The target is a DinB family protein from Staphylococcus equorum.

Target sequence: MNHNEYEWIKQTRQILLDQCRDLQEDELTKVFEFGFQSIRDSLVHVAGCYHAWLGSFVLSEVSSPLITKEVIETMDIEDIQHYFNQADLYVDRVFEQFTGKIDETIEKELPWKMNSGLVRKTPQQLLIHSITHEFHHKGQIVAMLRLLGYTPENTDILGLN

Starting minibinder sequence: SLAAILLASFSERFIELLAERFPNDPNFVPAIQLFDRFYDNYVAANDDDDDDGDLEEILEIYYELKYGDASADDVVRRLRRILRRR

A model of the two together, with the target as the first chain:
Amino acid sequence: MNHNEYEWIKQTRQILLDQCRDLQEDELTKVFEFGFQSIRDSLVHVAGCYHAWLGSFVLSEVSSPLITKEVIETMDIEDIQHYFNQADLYVDRVFEQFTGKIDETIEKELPWKMNSGLVRKTPQQLLIHSITHEFHHKGQIVAMLRLLGYTPENTDILGLN
Amino acid sequence: SLAAILLASFSERFIELLAERFPNDPNFVPAIQLFDRFYDNYVAANDDDDDDGDLEEILEIYYELKYGDASADDVVRRLRRILRRR
């Protein structure tokens, strides 16, 4: 995985976020019986994966990377955009700080979870995990948009340019 | 790994296809829930388990959804069968 490939992922996500800007608040927060229940919760969870694994575990830059349920209930789509923008900065810093070492194991406890035990992962594994996590949940969000009566925009990498 | 990227892209396409084909079917949400359980189990077991047969059956289901006449009931039945491992 390199920075140019990550730029494509950011572009596909931005298509989804731009479509979500058109949603009414009750659509953004509607509860479905799959995924993370709402589009808002799903988007926050997707970005949170980057914050936790890259910002906190790999980079040690944040000790409480995840947004609480109570705070999520106050977030609008611009708050979510900001959360993703910070996630993208963590990705950039991983590429910068781990050049030549992206496959070296980091072994430590999870900074955000007491008594997690030792976790052994590489920055490369966690980049791929965060990206694949985003792809899977993007499919769920697109399904929620269709259930709300929208025709989803094409968010596949093959649909870029 | 490359396999993980391909699987995640496939999972996105699978869910989108279900939503396109069966959004009003009573088995639509159950099919998504069952597929999500398969995906979570497969990702959690991505080391050296013998998951290739399950992945092949999932690909067959996708193909029959996209090009054939598979019903939402068929998807639910086949996913349940995959998930009944002990």

All structures and effects described here come from computation, and none has been measured experimentally.

The first candidate, p.Glu16Asp + p.Phe28Met, is predicted to boost binding over the starting design. In the binder's first helix, Asp16 keeps the contact glutamate makes with target Val142 and adds a salt bridge to target Arg146. In the second helix, Met28 takes over the packing against target Leu147, while Val29 loses touch with target Glu33. The new charge pair plausibly helps, although neither replacement is tested alone. This candidate becomes the baseline.

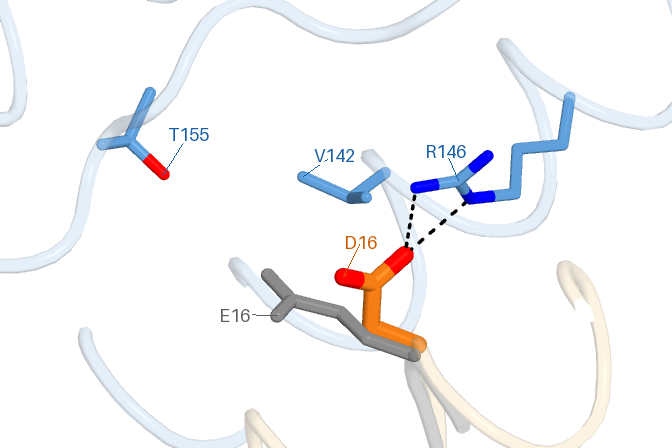
Replacement p.Glu16Asp with target Val142, Arg146 and Thr155, showing the old side chain in gray, the new in orange and target residues in blue. Each close-up shows one of several predicted models, with close polar atoms joined by dashes; the discussion ignores those that don't recur across predictions.

With p.Ser11Gly + p.Asp36Asn, predicted binding is far weaker. In the baseline, binder Ser11 and Asp36 both hydrogen-bond to target His136, and Asp36 also bonds to target Gln140. The candidate cannot be placed reliably, so the lost charge and glycine's tendency to loosen a helix are only possible causes.

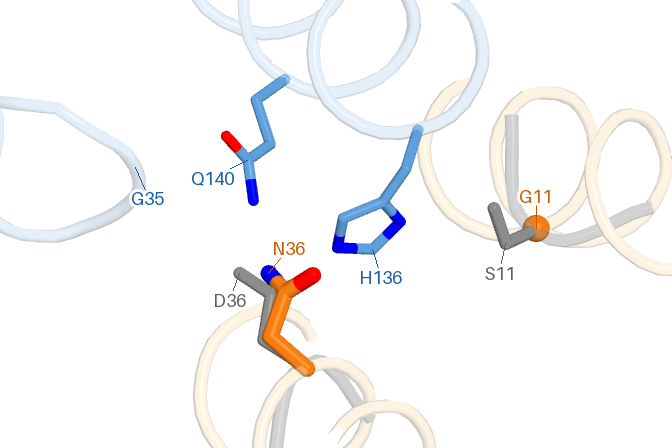
Replacements p.Ser11Gly + p.Asp36Asn, overlaid on the baseline pose, with target Gly35, His136 and Gln140.

For p.Ile32Glu + p.Gln33Leu, predicted affinity decreases sharply. Binder Ile32 ordinarily rests against target Phe34, and binder Gln33 hydrogen-bonds to the backbone of target Glu33. The new contacts are uncertain, but a carboxylate is a poor partner for an aromatic face, and leucine's side chain cannot form hydrogen bonds.

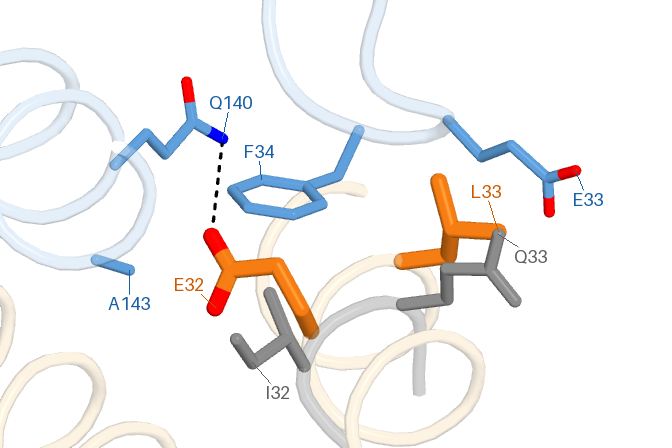
Replacements p.Ile32Glu + p.Gln33Leu with target Glu33, Phe34, Gln140 and Ala143.

The pair p.Ile15Tyr + p.Ala19Ile is predicted to diminish binding greatly. Both binder positions lie against a target helix, Ile15 at Gly139 and Gln140, and Ala19 at Ala143 and Arg146. Glycine and alanine let helices approach closely, so larger side chains may force them apart, though no dependable model of the complex confirms this.

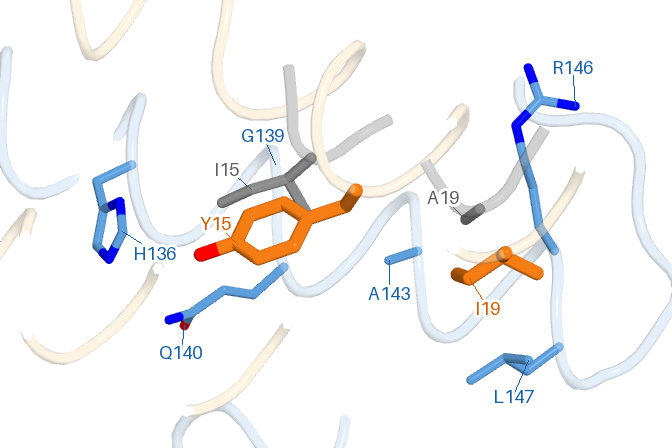
Replacements p.Ile15Tyr + p.Ala19Ile with target Gly139, Gln140, Ala143 and Arg146.

Candidate p.Glu20Ala + p.Leu59Ala leaves predicted affinity essentially unchanged. Binder residue 20 touches target Arg146 as either glutamate or alanine, and residue 59, in the third helix, has no persistent target contact in either form. Neither long side chain seems necessary, but the replacements are not adopted.

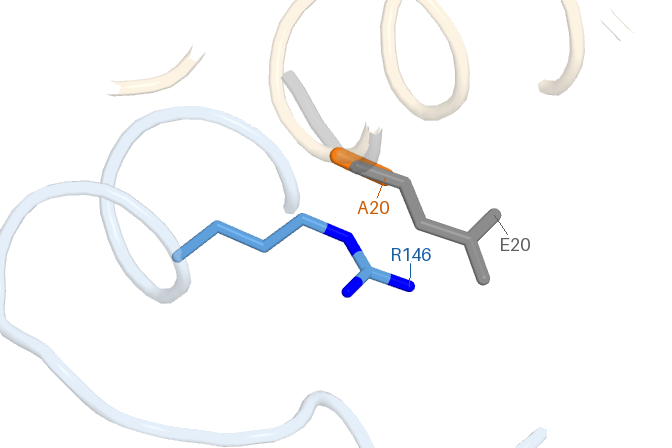
Replacement p.Glu20Ala with target Arg146.

After p.Met28Trp + p.Asp36Ser, predicted binding is much weaker, and the binder's placement is unresolved. Tryptophan may be too bulky where binder Met28 meets target Leu147. Serine, shorter than aspartate and uncharged, may also fail to bridge target His136 and Gln140.

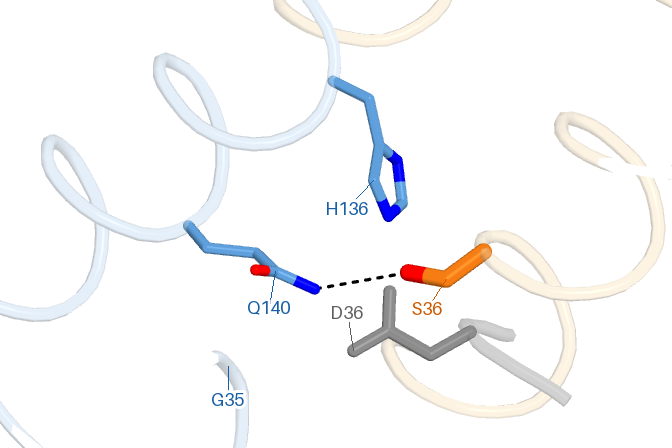
Replacement p.Asp36Ser with target Gly35, His136 and Gln140.

Introducing p.Asp16Asn + p.Tyr39Ile decreases predicted affinity steeply. The binder gives up both the charge that pairs with target Arg146 and the aromatic ring that lies against target His136. Without a trustworthy structure, this candidate alone cannot show which loss matters.

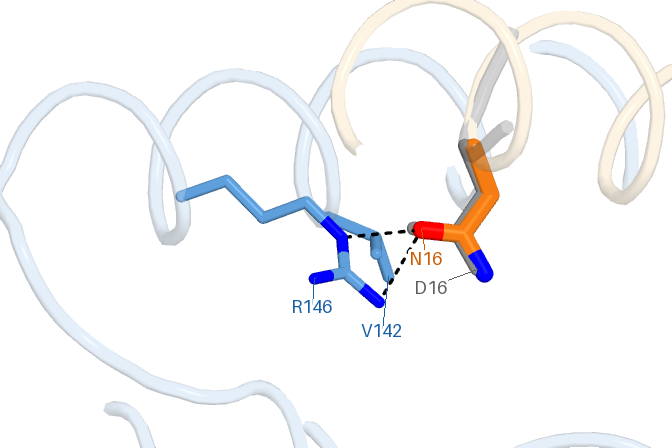
Replacement p.Asp16Asn with target Val142 and Arg146.

The combination p.Ser1Met + p.Ile32Trp is predicted to diminish binding. Binder Ser1 only grazes target Ile128, whereas Ile32 sits against target Phe34. Crowding by the large indole is a reasonable guess, but the new arrangement is too uncertain to interpret.

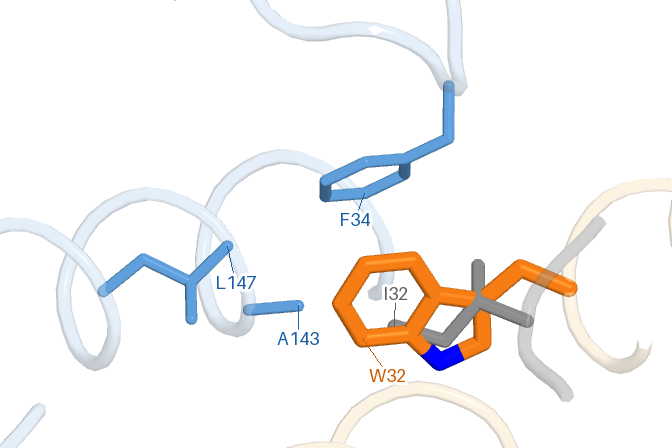
Replacement p.Ile32Trp with target Phe34, Ala143 and Leu147.

With p.Asp16Asn + p.Val29Ala, predicted binding is about as strong as before, and the baseline stays. Binder Asn16 remains against target Val142 and exchanges the salt bridge with target Arg146 for a hydrogen bond and packing. Binder Ala29 only brushes target Phe34, which valine contacts more fully, but binder Gln33 now meets that ring. Contacts from binder Ile5 to target Ile128 and binder Ala19 to target Arg146 lapse. Since asparagine is tolerated here, p.Tyr39Ile becomes the likelier cause of the earlier steep decrease.

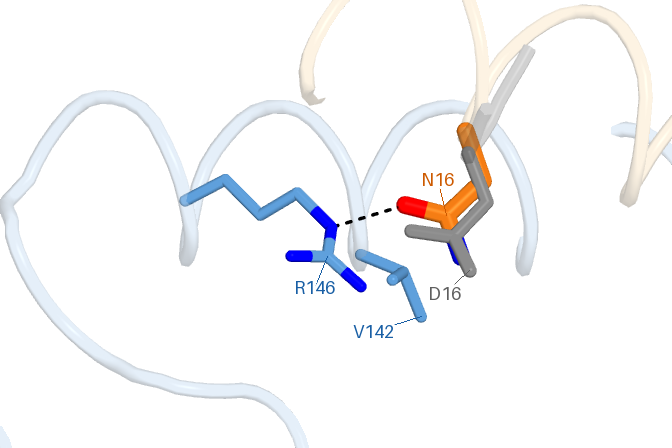
Replacement p.Asp16Asn beside target Val142 and Arg146.

For p.Ala8Ile + p.Glu20Asp, predicted affinity decreases. Binder Ile8 adds target Ile131 to alanine's contacts with Thr132 and Phe135, and binder Asp20 gains a salt bridge to target Arg146. Elsewhere, packing grows around target Glu33 and His136, while binder Ile5 leaves target Ile128 and binder Ser11 loses its hydrogen bond. The larger residue 8 may shift the helix, but the contacts do not clearly explain the result.

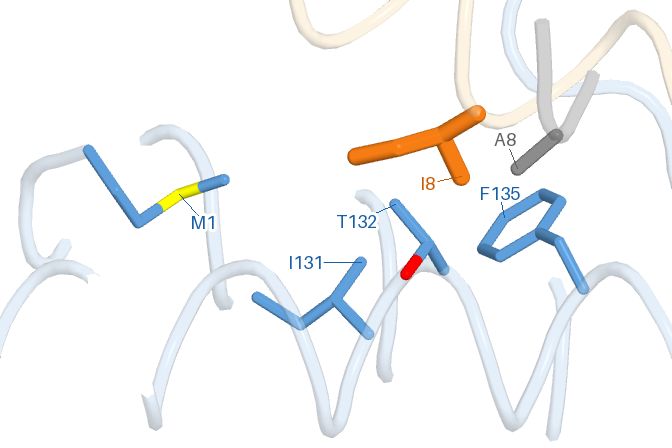
Replacement p.Ala8Ile with target Met1, Ile131, Thr132 and Phe135.

Candidate p.Ile32Val + p.Asp36Leu has far weaker predicted binding and no well-defined position on the target. Valine merely trims the side chain facing target Phe34, whereas leucine removes the group that bonds to target His136 and Gln140. Suspicion falls on binder position 36, where asparagine and serine also accompany large losses.

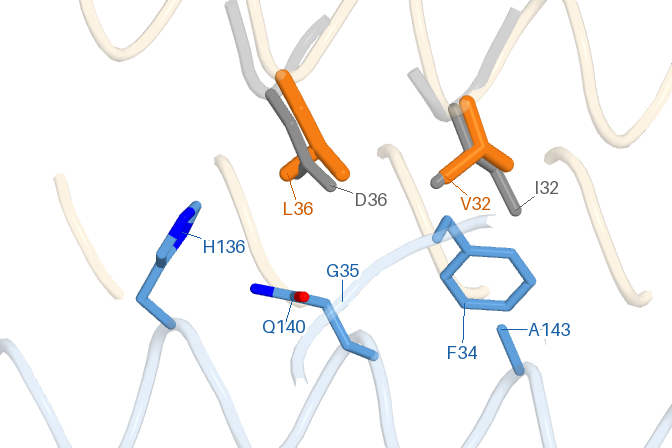
Replacements p.Ile32Val + p.Asp36Leu with target Phe34, His136 and Gln140.

Together, p.Ser1Phe + p.Ser11His are predicted to diminish binding severely. Rings replace small binder serines, one near target Ile128 and the other hydrogen-bonded to target His136. No reliable geometry emerges, and the cause remains open.

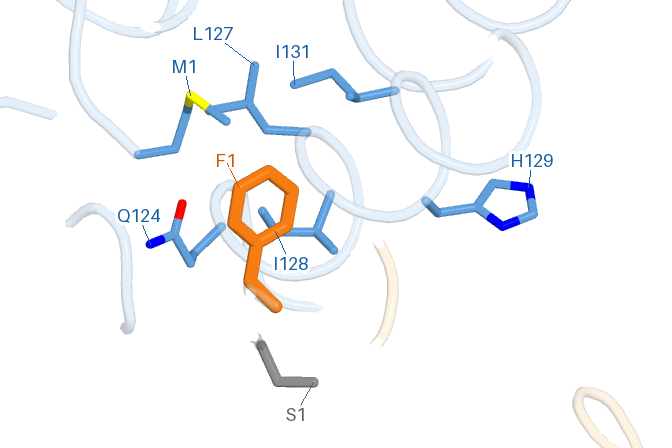
Replacement p.Ser1Phe, overlaid on the baseline pose, with target Gln124, Leu127, Ile128 and Ile131.

With p.Ser9Asn + p.Glu12Tyr, predicted affinity increases greatly. Where binder Ser9 scarcely reaches target Phe135, Asn9 lies against Phe135 and Ile157 and hydrogen-bonds to target Asp156 and the Ile157 backbone. Binder Tyr12 forfeits glutamate's salt bridge to target Lys138 but keeps the packing against Lys138 and Gly139. It also extends to target Val142, Thr155 and Asp156, bonding to both the side chain and backbone of Thr155.

Both replacements thus link a target helix to the nearby loop, which probably outweighs the lost charge pair and the loss of packing from binder Ile5 to target Ile128 and binder Ala8 to target Phe135. Their separate shares are unknown, and both enter the baseline.

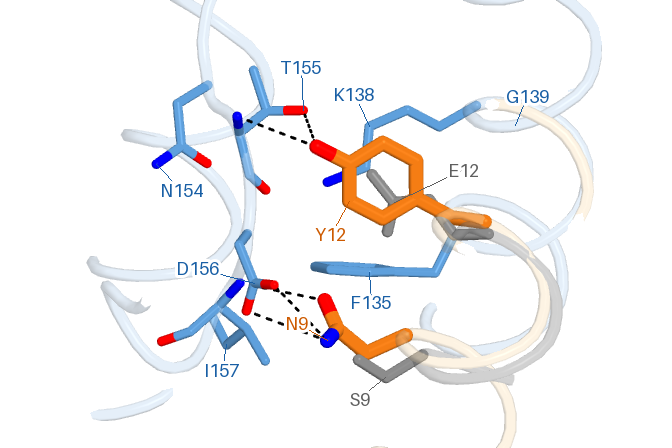
Replacements p.Ser9Asn + p.Glu12Tyr with target Phe135, Lys138, Gly139, Thr155, Asp156 and Ile157.

Against this baseline, p.Ile5Leu + p.Ile15Gly makes predicted binding much weaker. Binder Leu5 loses isoleucine's contact with target Ile131 and only skims Ile128 and Thr132. Binder Gly15 has no side chain to cover target Gly139 and Gln140. Although new contacts form elsewhere, binder Asn9 releases target Ile157 and Tyr12 leaves target Gly139, suggesting that the first helix sits differently.

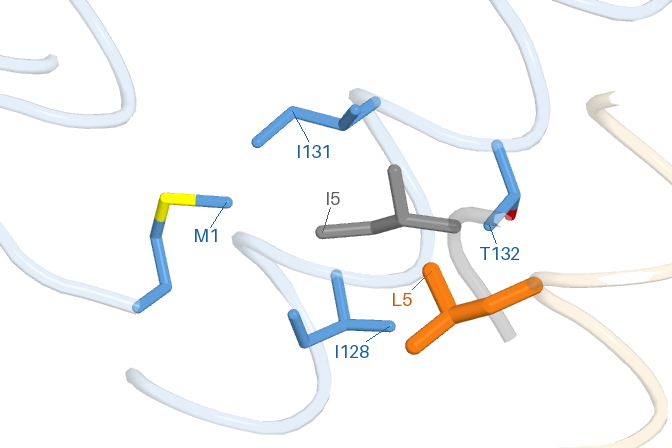
Replacement p.Ile5Leu with target Met1, Ile128, Ile131 and Thr132.

The pair p.Ser11Phe + p.Ile32Val is predicted to boost binding and is carried forward. Binder Phe11 gives up serine's hydrogen bond to target His136 and finds no stable target contact, so that bond appears dispensable. Binder Val32 preserves the contact with target Phe34. Meanwhile, binder Ala8 and Tyr12 gain packing against target Phe135, as does binder Arg13 against target Asp156. The benefit may therefore be indirect, and cannot be assigned to either replacement.

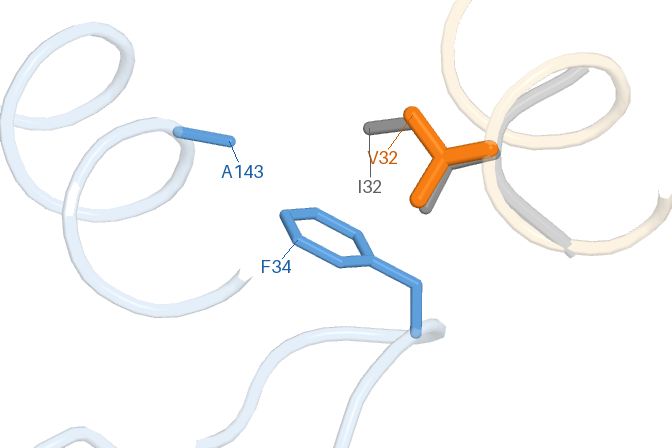
Replacement p.Ile32Val with target Phe34 and Ala143.

The best design overall carries p.Ser9Asn + p.Ser11Phe + p.Glu12Tyr + p.Glu16Asp + p.Phe28Met + p.Ile32Val, and its predicted binding is far stronger than that of the starting design.

Final sequence: SLAAILLANFFYRFIDLLAERFPNDPNMVPAVQLFDRFYDNYVAANDDDDDDGDLEEILEIYYELKYGDASADDVVRRLRRILRRR

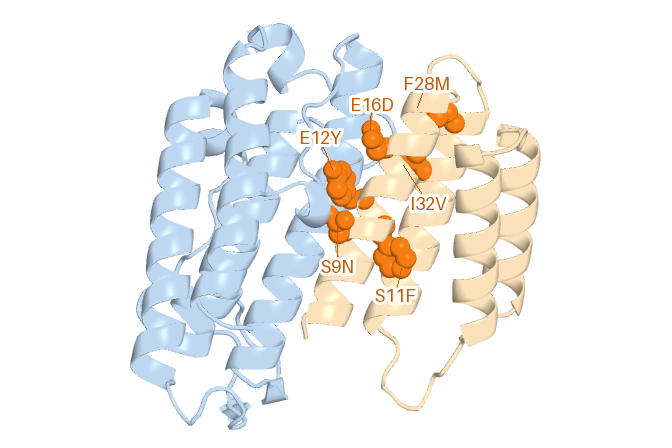
The final complex, with the target in pale blue, the binder in pale orange and side chains that differ from the start as orange spheres.

The predictions favor a first binder helix that engages both the target's helical face and its Thr155 to Ile157 loop, using an amide at position 9 and a hydrogen-bonding aromatic ring at 12, with Arg13 pairing with target Asp156. They also favor isoleucine at 15 over target Gly139, alanines at 8 and 19, and a short acceptor, aspartate or asparagine, at 16 beside target Arg146. Phenylalanine at 11 is favored in combination with valine at 32.

On the second helix, the preferred residues are methionine at 28 against target Leu147, a modest aliphatic group at 32 against target Phe34, glutamine at 33 for the target Glu33 backbone, aspartate at 36 for target His136 and Gln140, and tyrosine at 39 against His136. Because all replacements come in pairs, these individual preferences remain inferences. With that caution, the predictions argue against added bulk at 8 or 19, glycine or tyrosine at 15, a negative charge or large ring at 32, and replacing binder Asp36 or Tyr39.